The starting design is a nanobody of 116 residues, modelled against the helices of the exodeoxyribonuclease 7 small subunit from Desulfovibrionaceae.

Target sequence: MSAKKPTFEKNIDRLRAIVEQLESGELPLDLGVSLYKEGQTLAASCRTQLEEARLVVSQATPEGLKPFDHAAGEEN

Starting nanobody: QVQLVESGGGLVRTGGSLRLSCAASGSDLGDLIMKWYRQAPGLQREWIATIFSDGSTAYASSVEGRFTGSRENEETVYLYLNNLEPEDTAVYYCEVYDLDSGETYWGQGTQVTVSS

In silico complex, binder last:
């Protein structure tokens, strides 16, 4: 179990809540701009966490660092 | 295990100034998003300011030009309250979100009272 999974879920949950507020159309403009910037920050953190998880999975495969791009029969 | 310490509230006369501080401490703190809110009696909690991890800021229009947020370091922010009016009387709260842990922390609040 990856130690990063609880953090990723929490960042995603916060990002989801921000998106719901922005989509409501009920926010004052100043708050909306601040939330949009916060959402961009959360999204960047989530992308980093996903990339780190992808690397961990790649390192754990029998083929080494190739995560899914193993092409059977490429010798043909 | 972030510990959040707020301070700086008090009683001040109209036109006065205060500096609020919010210090987050704990092991292995990551990037922090730090926000200020306030809640006056009988009203909903109002967002006032956000201080982002890069030090940039955003303000509610109700306080823009009078309140200034600044980041002293990775873990400490200030809110400078200038030209205070009685309608600024409220409990002021700091919210800290740690991007590395996904945890949200709130301070206990600090009372600001502006007398005429």
């Amino acid at each position: 179990m990856s130690a990063k999974k609880p953090t990723f879920e929490k960042n995603i949950d916060r990002l989801r809540a921000i998106v719901e507020q922005l989509e409501s159309g009920e926010l004052p403009l100043d708050l909306g701009v601040s939330l949009y910037k916060e959402g961009q920050t959360l999204a960047a953190s989530c992308r980093t966490q996903l990339e780190e998880a992808r690397l961990v999975v790649s390192q754990a495969t029998p083929e080494g660092l190739k995560p899914f791009d193993h092409a059977a029969g490429e010798e043909n | 295990q972030v510990q959040l310490v707020e301070s700086g509230g008090g009683l001040v006369r109209t036109g006065g100034s205060l500096r609020l501080s919010c210090a987050a401490s704990g092991s292995d703190l990551g990037d922090l998003i730090m926000k200020w809110y306030r809640q006056a009696p009988g009203l909903q909690r109002e967002w006032i300011a956000t201080i982002f991890s890069d030090g940039s800021t955003a303000y509610a229009s109700s306080v823009e030009g009078r309140f200034t947020g600044s980041r002293e370091n990775e873990e400490t922010v200030y809110l400078y309250l200038n030209n205070l009016e009685p309608e600024d009387t409220a409990v002021y709260y700091c919210e800290v979100y740690d991007l590395d842990s996904g945890e949200t922390y709130w301070g206990q609040g600090t009372q600001v009272t502006v007398s005429s």

Residues are numbered sequentially along each chain, without an antibody numbering scheme. The binder's CDR3 faces target Thr7, Lys10, Asn11 and Arg14, and reaches across to Thr41 and Leu42. CDR1 and CDR2 cover the target from Ser34 to Thr41, with a salt bridge from binder Lys35 to target Glu38. The framework also takes part: its Trp47 rests on target Asp30, Leu31 and Ser34, and its Ser61 hydrogen bonds to that same aspartate.

All structures and outcomes here come from computation, and none has been measured. Each mutant is built on and compared with the template, meaning the best design so far, and mutations always refer to the binder.

The first mutant, F52L+D100N, is computed to be favorable. In CDR2, Leu52 lies against target Lys37 and Glu38 as the phenylalanine did, and a smaller aliphatic group may fit their hydrocarbon stems more easily. In CDR3, Asn100 sheds a negative charge and keeps the backbone hydrogen bond to target Thr7. Binder Leu99 loses its packing against target Thr41. The contacts do not reveal which mutation helps, and both enter the template.

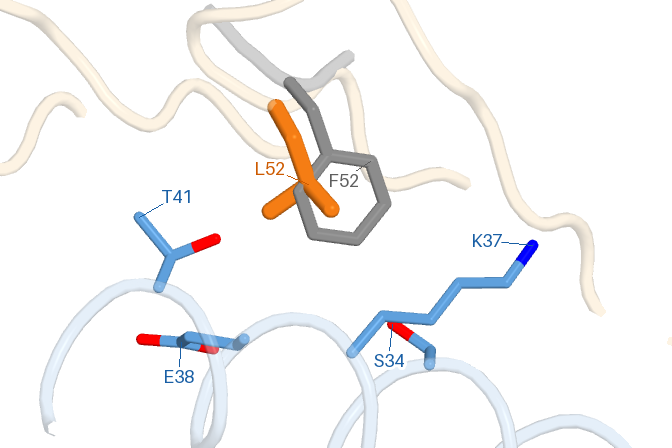
F52L beside target Ser34, Lys37, Glu38 and Thr41, with the old side chain in gray, the new one in orange and the target residues in blue. Here and below, any dashes link polar atoms that lie close in one sampled model; only those that persist from model to model count as bonds in the text.

With S53P+E103N, the modelled interface improves. Ser53 in CDR2 only grazes target Thr41, whereas the proline ring packs against it. In CDR3, Asn103 replaces a salt bridge to target Lys10 with a hydrogen bond. The added nonpolar contact is a plausible source of the gain, and an exposed salt bridge is often cheap to give up, but the two effects cannot be separated. Both mutations are carried forward.

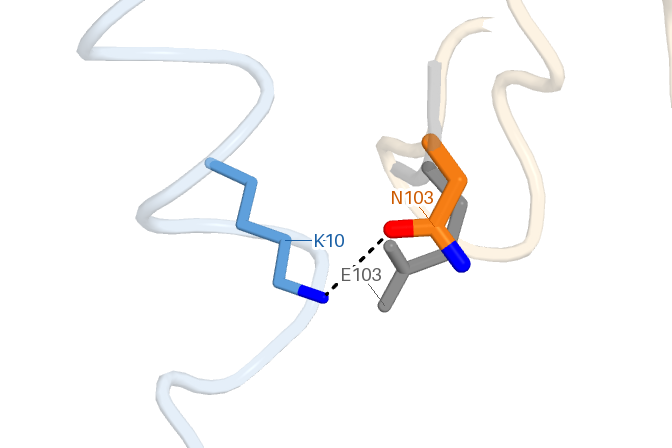
E103N next to target Lys10.

L52F+Y97L is predicted to be strongly deleterious. Tyr97 in CDR3 hydrogen bonds to target Asn11 and lies against Asn11 and Arg14. Leucine contacts target Arg14 and Leu42 but has no polar group to offer the asparagine, which may explain much of the loss. The restored Phe52 still covers target Lys37 and Glu38, and binder Ser56 gains a hydrogen bond to that lysine. The template is unchanged.

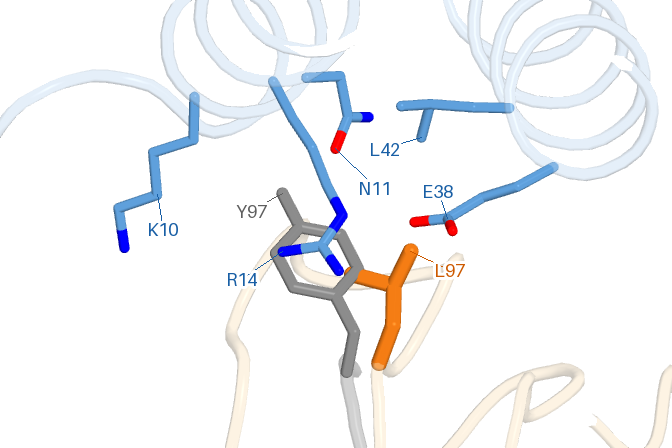
Y97L among target Lys10, Asn11, Arg14, Glu38 and Leu42.

For E95Y+L99Y, the computed result is highly unfavorable, and neither mutation is kept. In the template's CDR3, Glu95 sits at the edge of target Arg14, while Leu99 rests on target Leu42 and makes backbone hydrogen bonds to Asn11 and Gln49. The mutant cannot be placed reliably on the target, so there are no new contacts to interpret. Crowding by two large rings is only a conjecture.

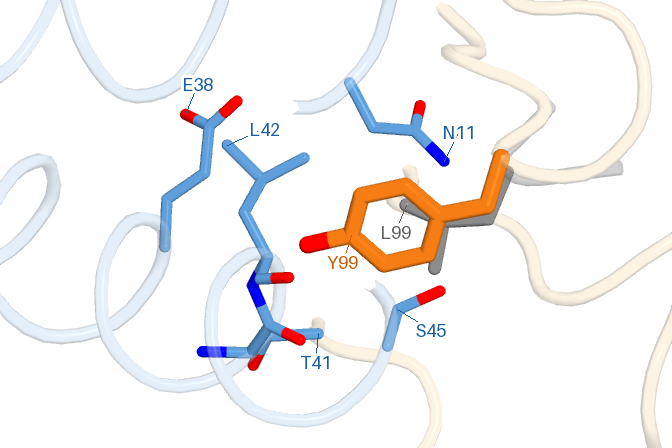
L99Y laid onto the template's pose, with target Asn11, Glu38, Thr41, Leu42 and Ser45.

Under L52F+Y97W, the modelled interface deteriorates sharply, so the template stands. Tryptophan spreads over target Arg14, Ile18, Glu38 and Leu42 but gives up the tyrosine's hydrogen bond to Asn11. Phe52 has the same partners as the leucine, and binder Ser56 and Thr104 gain hydrogen bonds to target Lys37 and Arg14, respectively. Broader contact apparently cannot replace a well placed polar group, although Phe52 may share the cost.

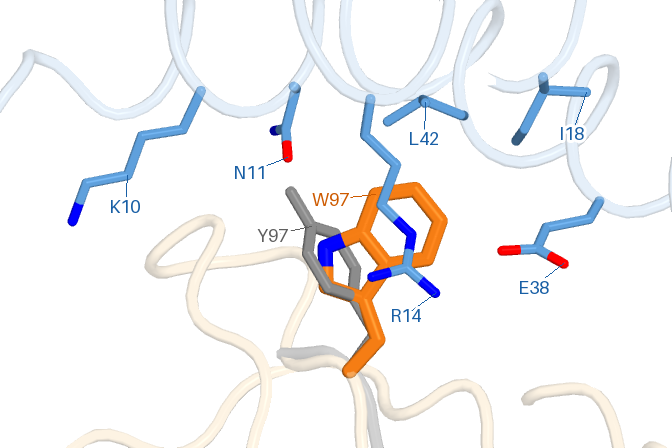
Y97W with target Lys10, Asn11, Arg14, Ile18, Glu38 and Leu42.

Y59Q+G102A is computed to be unfavorable and is set aside. Position 59 in CDR2 hardly reaches target Asp30 with either side chain. In CDR3, Ala102 settles against target Thr7 and Lys10, which glycine only brushes, while binder Leu99 loses its backbone hydrogen bond to target Gln49. Glycine allows backbone shapes that alanine resists, so the added methyl group may shift the loop.

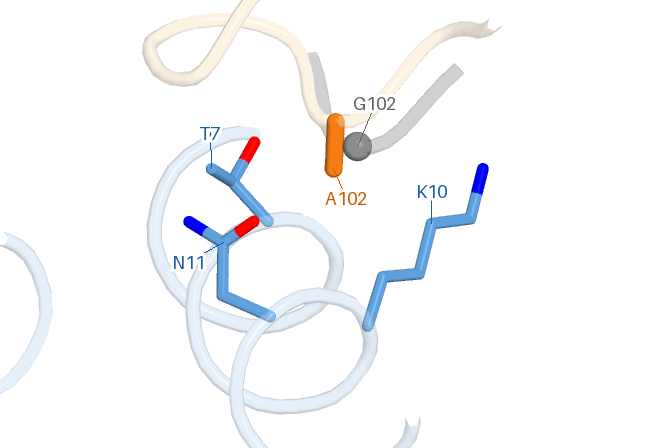
G102A near target Thr7, Lys10 and Asn11.

A58S+Y59L, a pair of neighbors in CDR2, is predicted to be beneficial. Ser58 sits against target Ser34 as alanine did, and Leu59 remains marginal to target Asp30. Binder Ser61 now packs against Asp30 as well as hydrogen bonding to it. A subtle settling of this edge is possible, but such small contact changes do not fully explain the gain. Both mutations join the template.

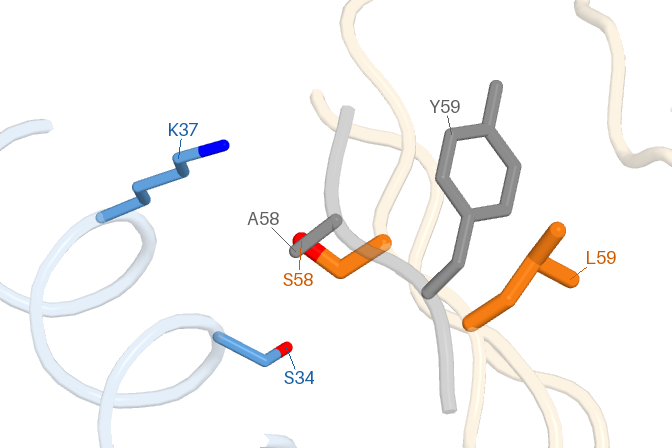
A58S+Y59L with target Ser34 and Lys37.

With T50V+L59D, the modelled interface deteriorates. Valine is close to threonine in shape but lacks its hydroxyl, so position 50 in CDR2 loses its hydrogen bond to target Ser34 and scarcely meets that residue. Asp59 makes as little contact as leucine, though it brings a negative charge toward target Asp30. Either change could hurt, and a new hydrogen bond from binder Ser58 to target Lys37 does not compensate. The template is retained.

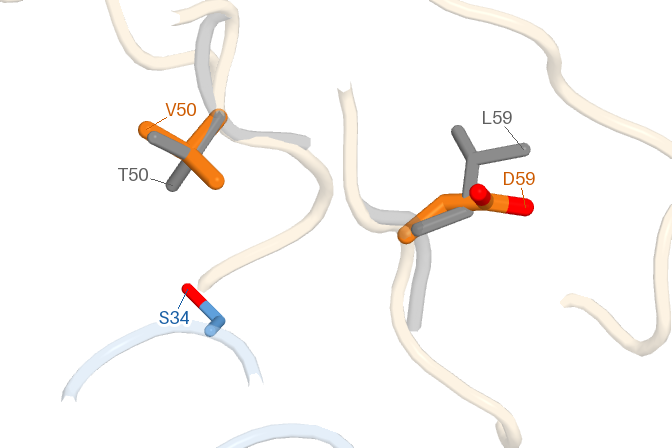
T50V+L59D with target Ser34.

T50I+L99Y is computed to be very unfavorable and is discarded. Ile50 exchanges the hydrogen bond to target Ser34 for packing against Ser34 and Glu38. Tyr99 makes backbone hydrogen bonds to target Asn11 and Gln49, but its ring lies on Thr41 and Ser45 instead of Leu42. Elsewhere, binder Leu52 comes off target Glu38, binder Tyr97 loses a hydrogen bond to the backbone of target Lys10, and binder Ser58 trades its contact with target Ser34 for a hydrogen bond to Lys37. Such scattered changes suggest that the extra bulk disturbs the whole fit.

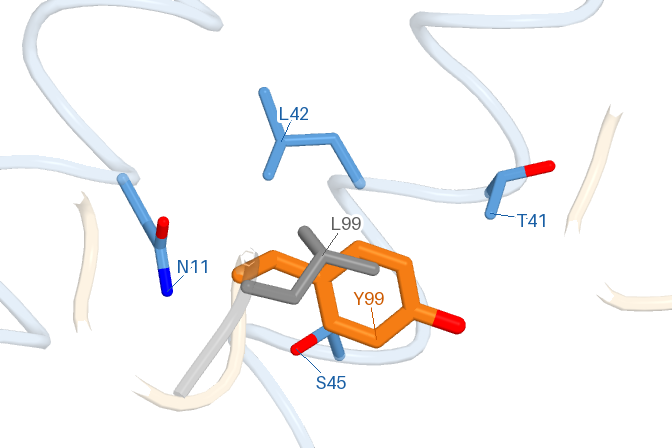
L99Y beside target Asn11, Thr41, Leu42 and Ser45.

The prediction for Y97F+L99F is strongly deleterious, leaving the template as it is. In this template, Tyr97 hydrogen bonds to the target's Asn11 side chain and to its backbone at Lys10 and Asn11. Phenylalanine keeps the ring packing and adds target Leu42, but without the hydroxyl those bonds vanish. Phe99 extends from target Leu42 onto Thr41 and Ser45. Binder Thr104 gains a hydrogen bond to target Arg14, while binder Ile33 and Ser61 lose packing against target Thr41 and Asp30, respectively. The missing hydroxyl is a likely cause, though the larger residue at 99 may contribute.

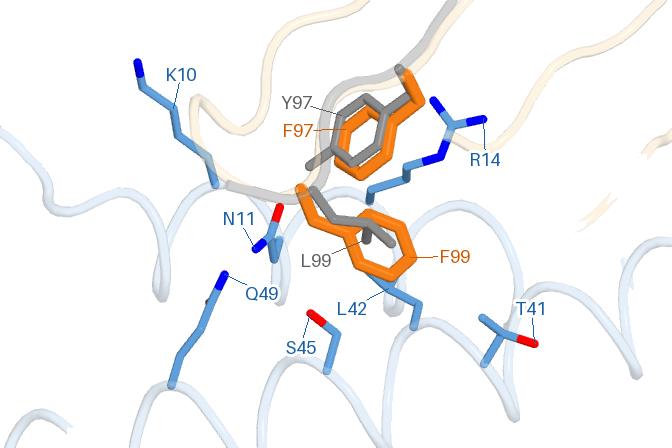
Y97F+L99F among target Lys10, Asn11, Arg14, Thr41, Leu42, Ser45 and Gln49.

With Y97D+S101Q, the modelled interface deteriorates greatly. Asp97 loses the tyrosine's hydrogen bonds and forms a salt bridge to target Arg14, but binder Glu95 loses its own bridge to that arginine. The new carboxylate also lies close to target Glu38, where repulsion is expected. Farther along CDR3, Gln101 lacks the serine's backbone hydrogen bond to target Thr7. A new charge pair has to be judged with its neighbors, and this mutant is not adopted.

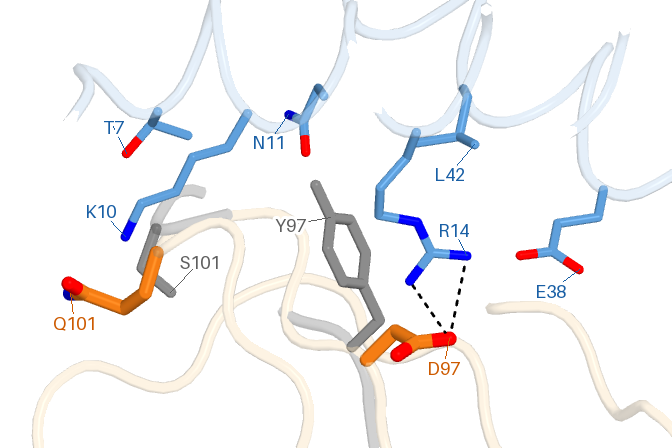
Y97D+S101Q with target Thr7, Lys10, Asn11, Arg14, Glu38 and Leu42.

I33H+S101D is predicted to be severely deleterious. Ile33 in CDR1 covers target Glu38 and Thr41, whereas histidine lies against Lys37 and Glu38 and hydrogen bonds to the threonine. Binder Leu52 and Pro53 lose their packing on target Glu38 and Thr41, as though the ring displaces them. Asp101 gives up the backbone bond to target Thr7. At target Asp30, binder Ser61 loses a hydrogen bond and binder Glu64 brings a like charge close. Neither mutation is retained.

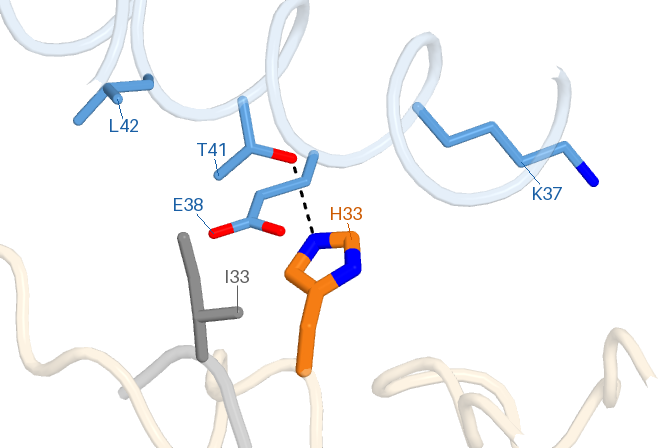
I33H against target Lys37, Glu38, Thr41 and Leu42.

T50S+L99T is computed to be unfavorable, and the template stays. Ser50 preserves the hydrogen bond to target Ser34. Thr99 keeps the backbone bond to target Asn11 and adds one to Gln49, but it no longer packs against Leu42. Binder Ser61 also loses its packing on target Asp30. Removal of the hydrophobic contact between the two leucines is a reasonable explanation, although the mutations are not tested apart.

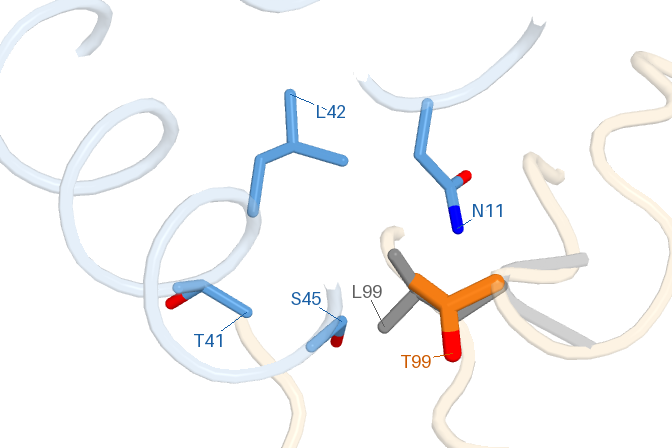
L99T near target Asn11, Thr41, Leu42 and Ser45.

P53T+S101K is predicted to be neutral and does not replace the template. Thr53 makes only glancing contact with target Thr41, where proline packs, and binder Ser61 loses its packing on target Asp30. Lys101 keeps the backbone hydrogen bond to target Thr7. Unless the two mutations offset each other, neither the proline nor the serine side chain appears essential.

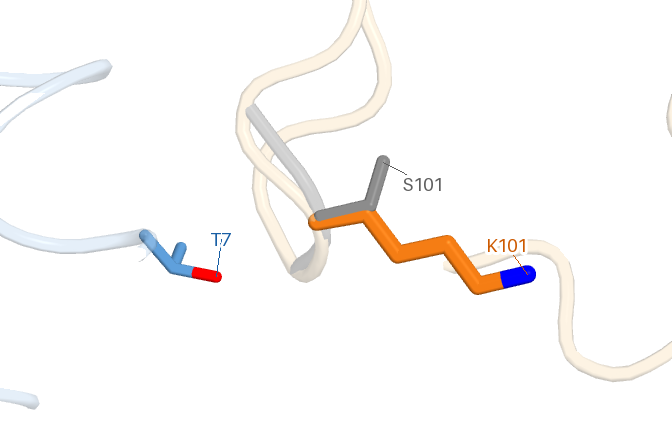
S101K next to target Thr7.

On making L52F+S58A, which restores two starting residues, the modelled interface deteriorates. Phe52 still lies on target Lys37 and Glu38, and Ala58 on target Ser34. Binder Ser56 gains a hydrogen bond to target Lys37, while binder Ser61 loses packing on target Asp30. These contacts explain little, but the result agrees with the earlier gains from mutants carrying Leu52 and Ser58, and both remain in the template.

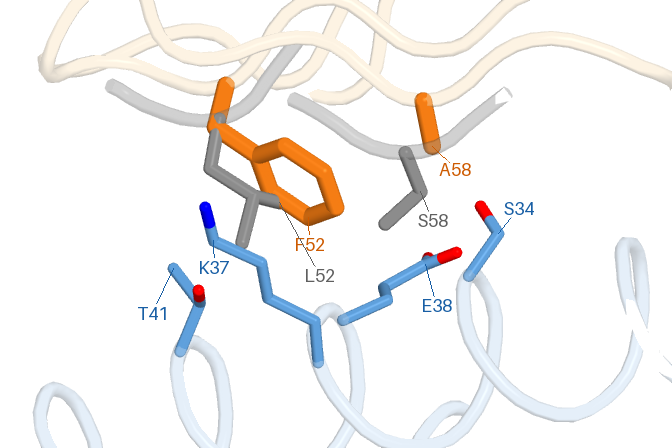
L52F+S58A beside target Ser34, Lys37, Glu38 and Thr41.

L52S+S101N is predicted to be deleterious and is dropped. Serine seems too short to reach target Lys37 and Glu38 as leucine does, and it finds no consistent partner. Asn101 only skims target Thr7 and Lys10, without the backbone hydrogen bond. CDR2 and CDR3 thus each lose a contact, and either loss may matter.

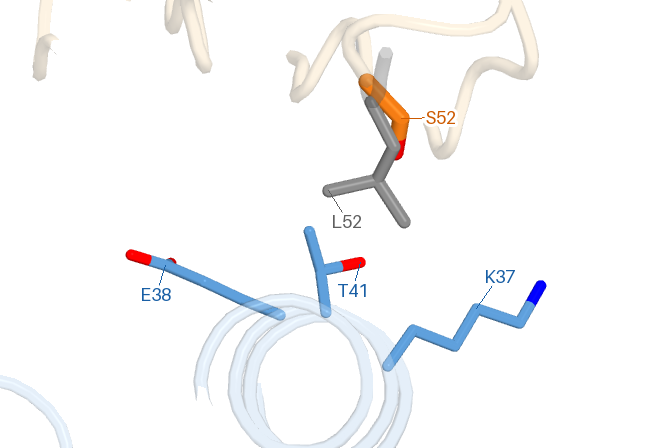
L52S with target Lys37, Glu38 and Thr41.

L52P+S101L is computed to be highly unfavorable, so the template holds. Pro52 leaves target Lys37 and Glu38 and makes only faint contact with Thr41, while Leu101 retains the backbone bond to target Thr7. The contacts point toward position 52, where a proline directly before binder Pro53 may also distort CDR2, but a cost from Leu101 cannot be excluded.

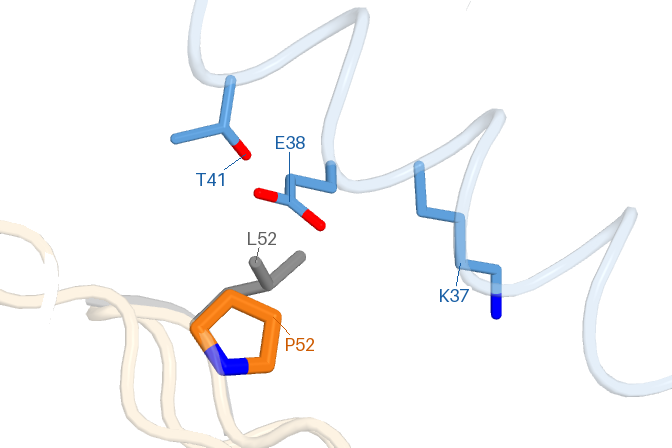
L52P with target Lys37, Glu38 and Thr41.

The best design overall carries F52L+S53P+A58S+Y59L+D100N+E103N. It is computed to be far more favorable than the starting design, and its interface is predicted with confidence.

Final sequence: QVQLVESGGGLVRTGGSLRLSCAASGSDLGDLIMKWYRQAPGLQREWIATILPDGSTSLASSVEGRFTGSRENEETVYLYLNNLEPEDTAVYYCEVYDLNSGNTYWGQGTQVTVSS

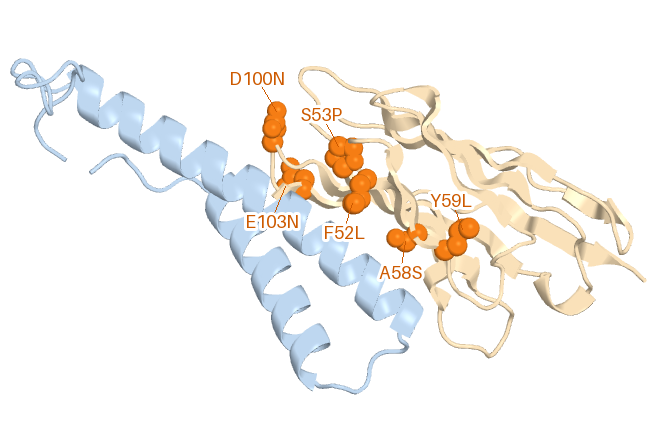
The whole final complex, with the target in pale blue, the binder in pale orange and the side chains that differ from the start as orange spheres.

Against this target, the predictions favor a CDR3 with tyrosine at 97, whose ring lies on target Asn11 and Arg14 while it hydrogen bonds to Asn11 and the nearby backbone. They favor leucine at 99, against target Leu42, over an aromatic or small polar residue. The rest of the loop supplies backbone hydrogen bonds from 100 and 101 to target Thr7, a neutral partner at 103 for target Lys10, and a glutamate at 95 for target Arg14.

In CDR1 and CDR2, the favored designs place medium aliphatic side chains, Ile33 and Leu52, over target Lys37, Glu38 and Thr41, with Pro53 an apparently replaceable neighbor. Small hydroxyl residues at binder positions 50 and 58 suit the area around target Ser34. Binder Lys35, Trp47 and Ser61 also carry the modelled interface, though no mutant tests them.

The predictions disfavor mutants that replace Tyr97, put a ring at 33 or 99, remove the hydroxyl at 50, or place phenylalanine, serine or proline at 52. Because the mutations come in pairs, each of these preferences is an inference. Taken together, they favor preserving well placed hydrogen bonds and snug aliphatic packing over adding bulk to reach more of the target.